# Editing a minibinder against an ArsR family regulator

The surface this binder covers is mostly helical, with an adjoining stretch of strand and loop, and it mixes exposed hydrophobic side chains with polar and charged ones. It belongs to an ArsR family transcriptional regulator from Actinomycetota.

Target sequence: MTDSIVVEMRRDPPHAMEDSLRILSAISDPVRWSVLRRLSLKDECVCDLQEALDVAPNLLSYHLKVLRDANLVTATRRGRWMDYALAPGVYDTLIAALPVNSADESDSACSSEQVVNSPQGGVSR

Starting 66-residue minibinder: SEARRTFEELLRYTGSESEAIYFMIEGLAKYEEEQIPEEYIEVLELRGVSREEVFRRVRRMMRELQ

A model of the two together, with the target as the first chain:
């Protein structure tokens, strides 16, 4: 049983959910969270990130790829070095990945009583 | 060693020995050949990647960075 129904699925946008889960998973790691925080202050090369985060270069390469694949950062080659920056529109990308109603997004209203019956607790404002 | 610990973490994150090897080698692309730490080569050799293959892949990645 089946839930036979779900097998053909072209009718719904399961891609949007899968993309959202991939994007949110990409920030759900201490190293990747720290990378994003540092890049929100300024662009940095791999060497600076490695020193600041005390992460082996091979692990940092992996984490940076996860962030690139989620379109949260961009990489620019400068000779032998790679410089990283937040992707254009990164916060729009993150906000769009949240499971929220459109009425709650980016309005500055912080009243929580209206959202009690909504699984929107992930947005902290 | 740091190299062994790094490989084990990569394997845990990726779930794939081939990807763990890829990132082990990619992280070496910032070194000149004689500066590559020997313990990283030893870990890669234990996984079936010869020293010659390591250097060849590092040189290839260096060219791609231009």
């Amino acid at each position: 049983m089946t839930d036979s129904i779900v097998v053909e699925m072209r009718r719904d946008p399961p891609h949007a959910m899968e993309d959202s889960l991939r994007i949110l998973s990409a920030i759900s790691d201490p190293v990747r969270w720290s990378v994003l925080r540092r890049l929100s202050l300024k662009d940095e090369c791999v060497c600076d990130l490695q020193e600041a985060l005390d992460v082996a270069p091979n692990l940092l390469s992996y984490h940076l790829k996860v962030l690139r694949d989620a379109n949260l950062v961009t990489a620019t080659r400068r000779g032998r070095w790679m410089d990283y920056a937040l992707a254009p529109g990164v916060y729009d990308t993150l906000i769009a990945a949240l499971p929220v109603n459109s009425a709650d997004e980016s309005d500055s209203a912080c009243s929580s009583e209206q959202v009690v019956n909504s699984p929107q607790g992930g947005v902290s404002r | 060693s740091e190299a062994r610990r790094t490989f084990e973490e990569l394997l845990r994150y990726t779930g794939s020995e081939s990807e763990a090897i890829y990132f082990m080698i990619e992280g070496l692309a910032k070194y000149e050949e004689e500066q590559i730490p020997e313990e990283y080569i030893e870990v890669l050799e234990l996984r079936g990647v010869s020293r010659e293959e390591v250097f060849r892949r590092v040189r290839r990645m260096m060219r791609e960075l231009q």

Every structure and outcome here is a computational prediction, and none is measured. Each mutant is compared with the parent sequence, the best design so far. Edited positions always belong to the binder.

## Mutant 1: T6→V

T6, in the first helix, rests against target A56 and N58. The predicted effect is positive, and valine is kept. It holds those contacts and adds target L59, probably because a methyl suits that hydrophobic neighbor better than threonine's hydroxyl does.

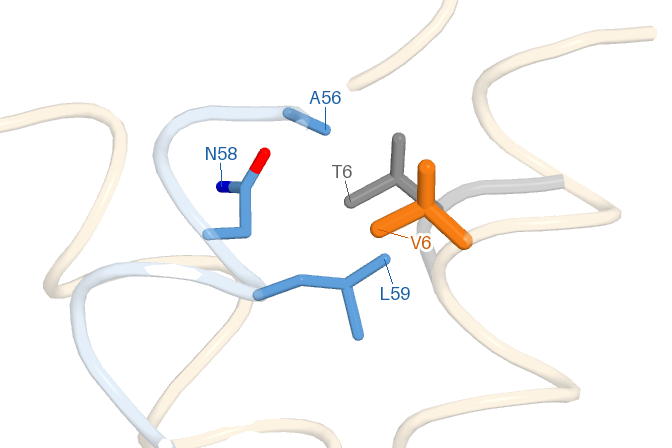
T6→V beside target A56, N58 and L59, with the old side chain gray, the new one orange and target residues blue. Only one of the repeated predictions is pictured each time, with dashes for its possible hydrogen bonds; the discussion ignores those that don't recur across predictions.

## Mutant 2: E32→D

Loop residue E32 forms a salt bridge with target R80. The predicted effect is neutral, so the parent sequence stays. The shorter aspartate makes no lasting target contact, suggesting that this bridge contributes little here.

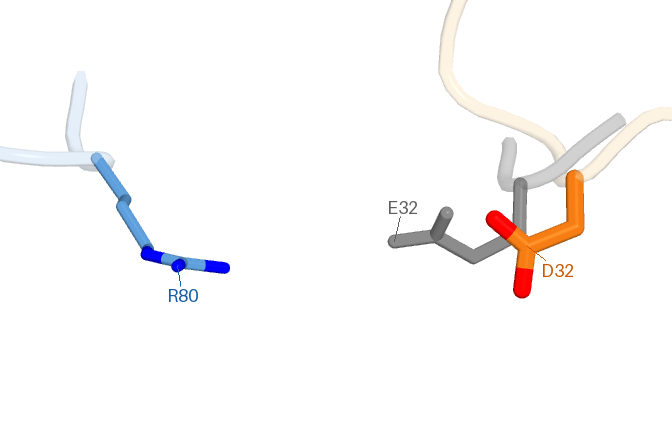
E32→D and target R80.

## Mutant 3: E9→V and E26→S

E9 lies against target L59, while E26, in the second helix, hydrogen-bonds to target S61. Together they have a strongly negative predicted effect. No reliable binding pose emerges, and either edit could be responsible.

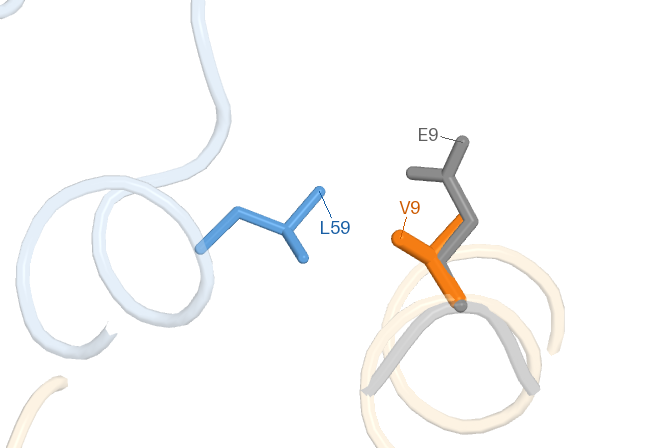
E9→V near target L59, with the mutant laid onto the earlier pose.

## Mutant 4: G27→M and Q66→D

G27, in the second helix, grazes target P57, N58 and S61; terminal Q66 makes a backbone hydrogen bond with target R77. The predicted effect is sharply negative, leaving the binder's placement uncertain. Methionine may not fit where glycine sat, though the aspartate could also matter.

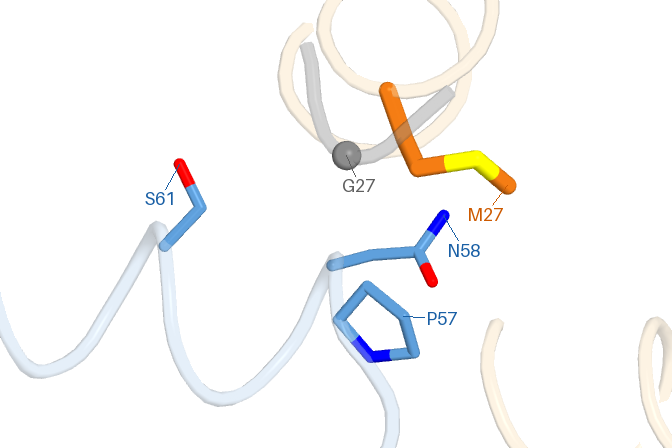
G27→M with target P57, N58 and S61.

## Mutant 5: E9→A and F23→M

E9 touches target L59, and F23, in the second helix, nestles against target S61, Y62 and K65. This pair's predicted effect is very negative, with no dependable complex. Losing the aromatic ring is a plausible cause, as is trimming E9.

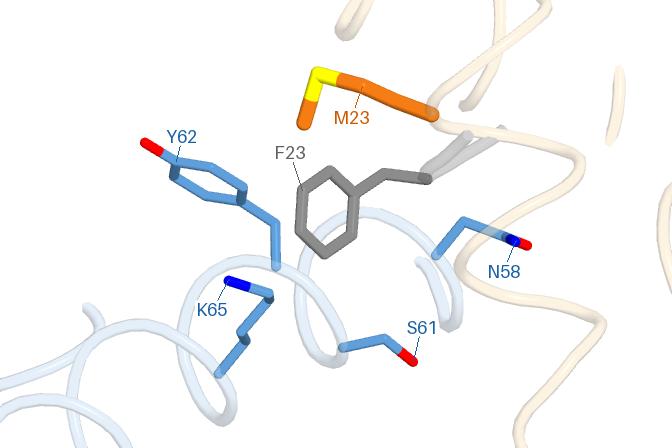
F23→M among target N58, S61, Y62 and K65.

## Mutant 6: L10→Y

L10, in the first helix, sits against target N58, L59 and Y62. This edit alone has a large negative predicted effect, and no convincing pose remains. Tyrosine is probably too bulky or polar for the space.

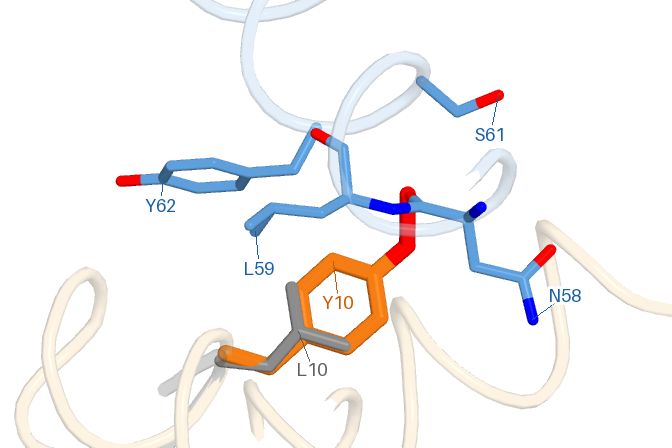
L10→Y with target N58, L59, S61 and Y62.

## Mutant 7: L10→V and T14→I

L10 contacts target N58, L59 and Y62, and T14, a helical turn along, also meets Y62. The predicted effect is heavily negative, and the binder finds no clear placement. Valine may fall short, or isoleucine may crowd the target's ring.

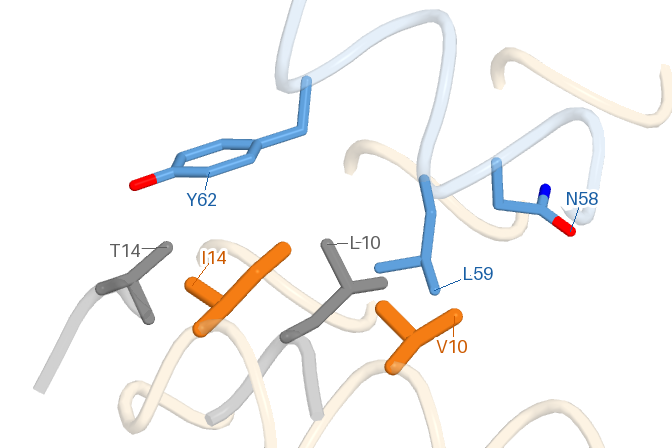
L10→V and T14→I beside target N58, L59 and Y62.

## Mutant 8: V6→T and E26→L

V6 covers target A56, N58 and L59, and E26 hydrogen-bonds to target S61. Here the predicted effect is negative. Threonine loses L59 and leucine only brushes S61, although binder Y13 picks up L59. Undoing the first mutant's edit likely explains at least part of the decline.

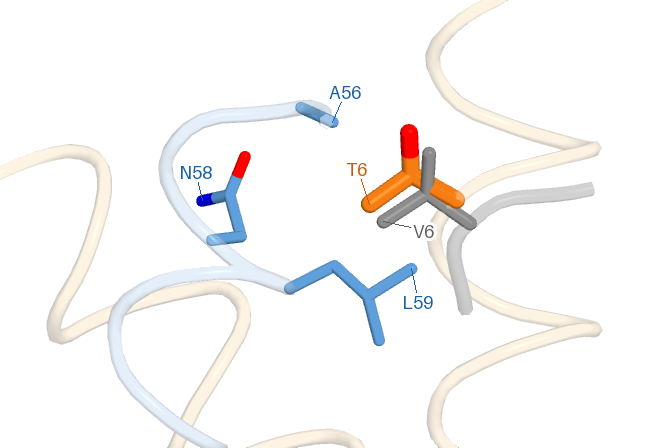
V6→T with target A56, N58 and L59.

## Mutant 9: F23→L and Q66→R

F23 lies on target S61, Y62 and K65, while Q66 bonds through the backbone to target R77. A strongly negative effect is predicted, without a trustworthy pose. Leucine may be a poor substitute for a flat ring, or the new arginine may repel R77.

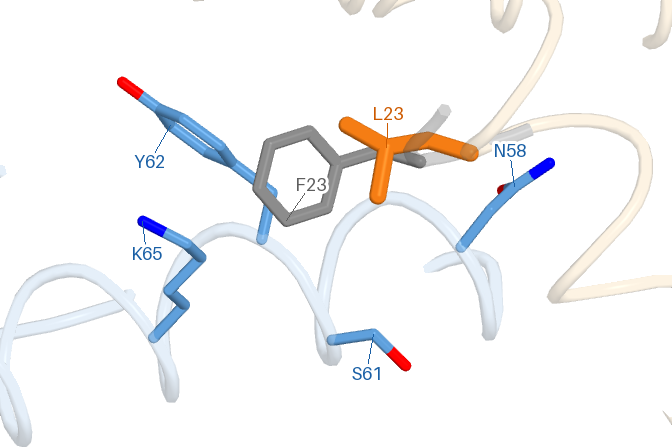
F23→L near target N58, S61, Y62 and K65.

## Mutant 10: L10→F and Y13→F

L10 meets target N58, L59 and Y62. Nearby Y13 hydrogen-bonds to target D29 and touches Y62 and H63. The predicted effect is severely negative, and the complex is unresolved. A ring at position 10 may again be too large, but Y13's hydroxyl is also gone.

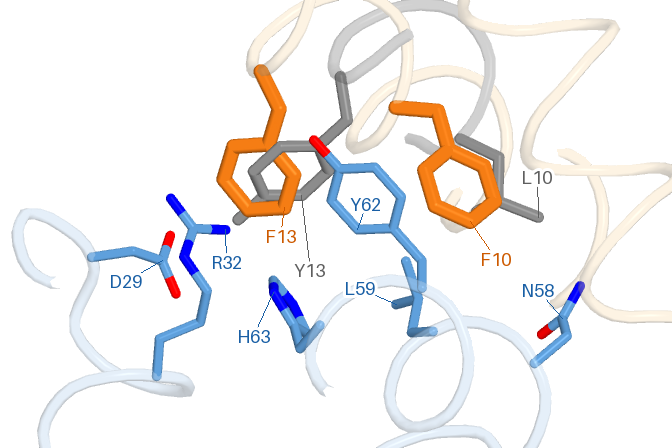
L10→F and Y13→F with target D29, R32, N58, L59, Y62 and H63.

## Mutant 11: L10→A

Alanine replaces the leucine that contacts target N58, L59 and Y62. Its predicted effect is strongly negative, with no credible pose. Since both shrinking and enlarging this residue are costly, the site seems to need leucine's size and shape.

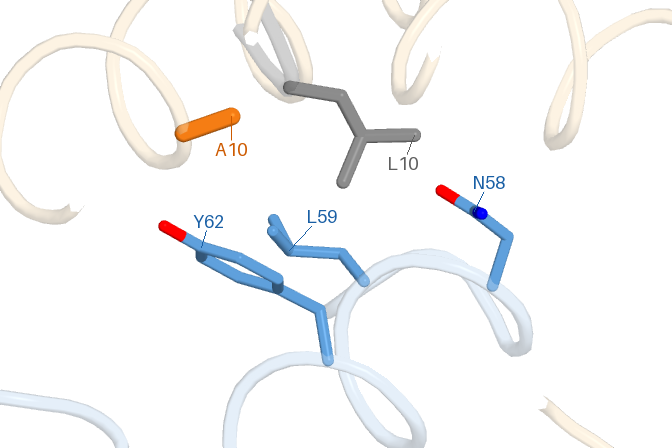
L10→A beside target N58, L59 and Y62.

## Mutant 12: A29→L and K30→N

In the loop after the second helix, A29 has no regular target contact, while K30 hydrogen-bonds to target Q50 and touches P57. The predicted effect is positive, and both edits carry forward. L29 skims target R80, N30 keeps P57 but loses Q50, and binder Y13 gains target L59. These small shifts do not clearly explain the improvement.

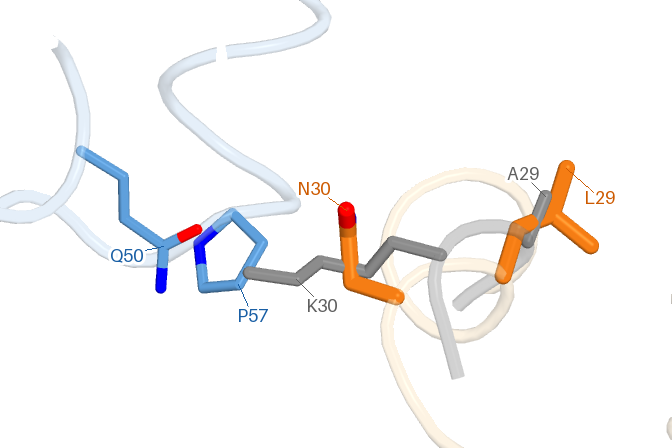
A29→L and K30→N with target Q50 and P57.

## Mutant 13: E26→S and V58→I

E26 now only grazes target S61, and V58, in the fourth helix, has no steady contact with the target. With a positive predicted effect, this becomes the parent sequence. S26 hydrogen-bonds to S61, perhaps because a short side chain fits the gap better. I58 still makes no steady contact, so any contribution is likely indirect. Serine's acceptance here casts suspicion on E9→V in mutant 3, though the backgrounds differ.

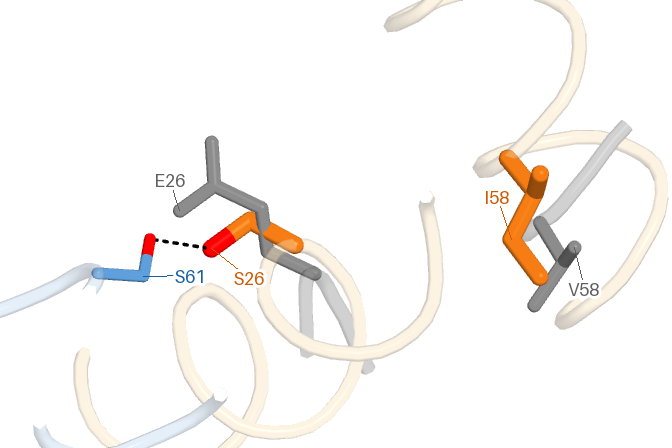
E26→S and V58→I, with target S61.

## Mutant 14: Y13→R and Q66→L

Y13 hydrogen-bonds to target D29 and rests on L59, Y62 and H63; Q66 lightly touches target R77. The predicted effect is about neutral, and neither edit is kept. R13 forms a salt bridge with D29 and retains Y62, but loses L59 and H63 and approaches the target's like-charged R32. L66 only brushes R77, and binder L65 loses its backbone bond there. Gains and losses may cancel.

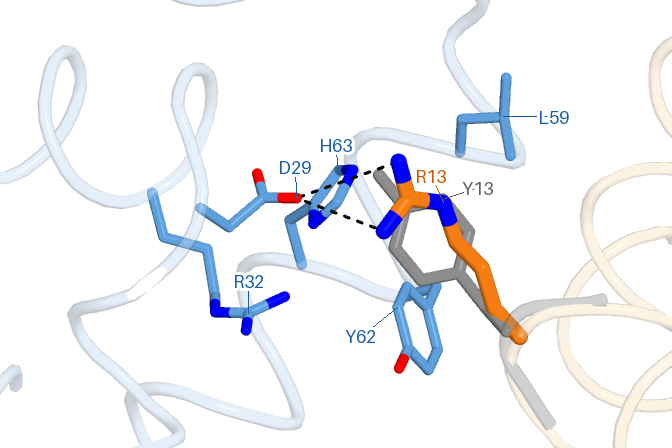
Y13→R among target D29, R32, L59, Y62 and H63.

## Mutant 15: V6→Q

V6 sits over target A56, N58 and L59. The predicted effect of glutamine is negative. It keeps A56 and hydrogen-bonds to N58 but leaves L59, while binder Y13 loses L59 and binder M24 loses its hold on N58. As with threonine, a polar group seems to serve this spot less well than valine.

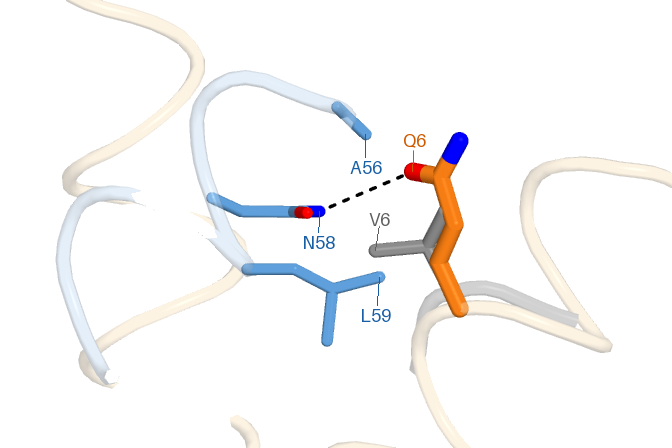
Q6 in place of V6, beside target A56, N58 and L59.

## Mutant 16: L65→P and Q66→L

At the binder's tail, L65 makes a backbone hydrogen bond with target R77, which Q66 just touches. The predicted effect is positive, and both edits stay. P65 makes no lasting contact, but L66 settles against target A75 and M82. Binder M62 gains a backbone bond to R77 and contact with R80. Leucine found no such site in mutant 14, so proline may redirect the tail toward this hydrophobic patch.

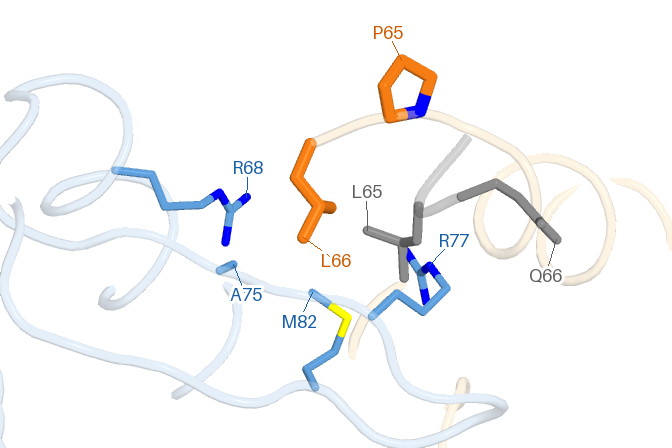
L65→P and Q66→L near target R68, A75, R77 and M82, with the old binder laid onto the new pose.

## Mutant 17: F23→W and Y40→W

F23 contacts target S61, Y62 and K65, and Y40, in the third helix, contacts target N58. The pair yields a negative predicted effect. Both tryptophans keep those partners, but binder M24 no longer rests on N58, S26 loses its bond to S61, and M62 loses its bond to target R77. One or both larger rings may nudge the binder out of position.

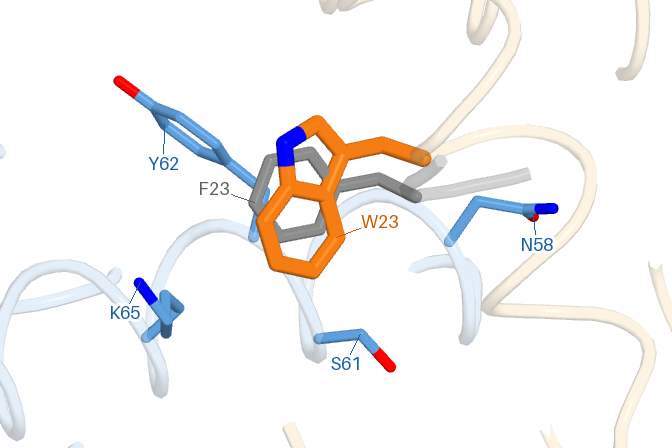
F23→W with target N58, S61, Y62 and K65.

## Mutant 18: Y13→R and L28→F

Y13 bonds to target D29 and touches L59, Y62 and H63, while L28, in the second helix, skims target N58. The predicted effect is positive, and both edits are adopted. R13 forms a salt bridge with D29 and keeps Y62 and H63, despite nearby target R32. F28 lies against target P57 and N58, though binder M24 stops resting on N58. Aromatic rings pair well with proline, and arginine brought no net gain in mutant 14, so F28 may contribute more; neither edit is tested alone.

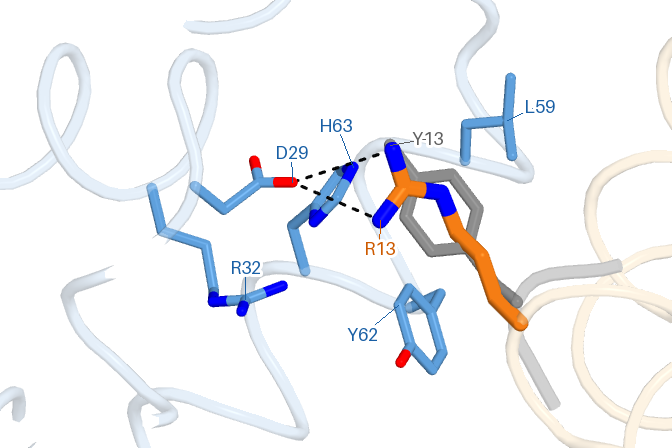
Y13→R beside target D29, R32, L59, Y62 and H63.

## Mutant 19: F28→L and L66→Q

F28 covers target P57 and N58, and L66 lies along target A75, T76, R77 and M82. Reverting both has a negative predicted effect, so the parent sequence stands. Leucine only grazes N58 and glutamine only skims the strand, although binder M24 regains its packing with N58. Reduced hydrophobic contact at either site could explain the decline.

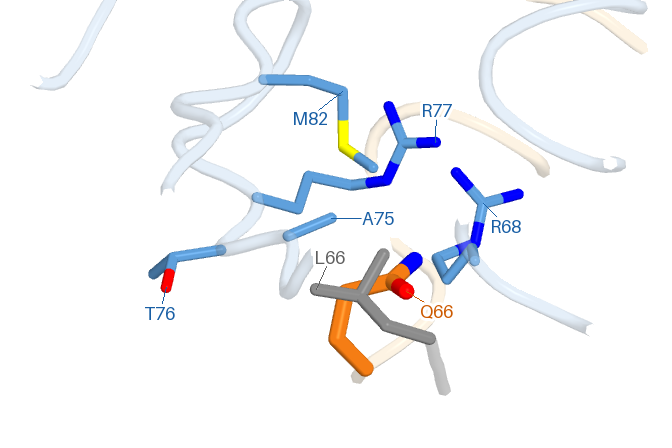
L66→Q with target R68, A75, T76, R77 and M82.

## The final design

Mutant 18 is the best overall. It is predicted to be far better than the start, with a confidently modelled interface. It carries T6→V, Y13→R, E26→S, L28→F, A29→L, K30→N, V58→I, L65→P and Q66→L.

Final sequence: SEARRVFEELLRRTGSESEAIYFMISGFLNYEEEQIPEEYIEVLELRGVSREEVFRRIRRMMREPL

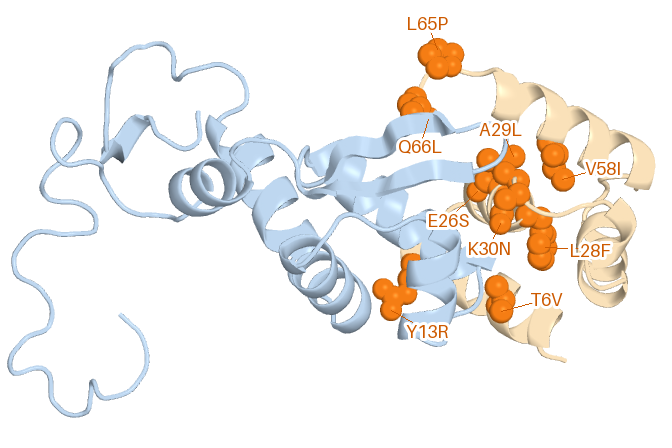
The final complex, with the target pale blue, the binder pale orange and side chains that differ from the start as orange spheres.

## What this target wants

The predictions favor close hydrophobic packing around target L59 and Y62. The clearest evidence, from single edits, supports leucine at binder position 10 and valine at 6. They also favor keeping E9, F23 and G27, although these are changed only in pairs.

Around that center, the favored designs offer a small hydrogen-bonding residue at 26 for target S61, an aromatic ring at 28 for target P57 and N58, and tyrosine or arginine at 13 to bond with target D29. A proline-leucine tail reaches target A75 and M82. These preferences also come from paired edits, while the salt bridge from binder E32 to target R80 appears dispensable where tested.

The predictions argue against resizing L10, placing a polar residue at 6, or putting tryptophans at both 23 and 40.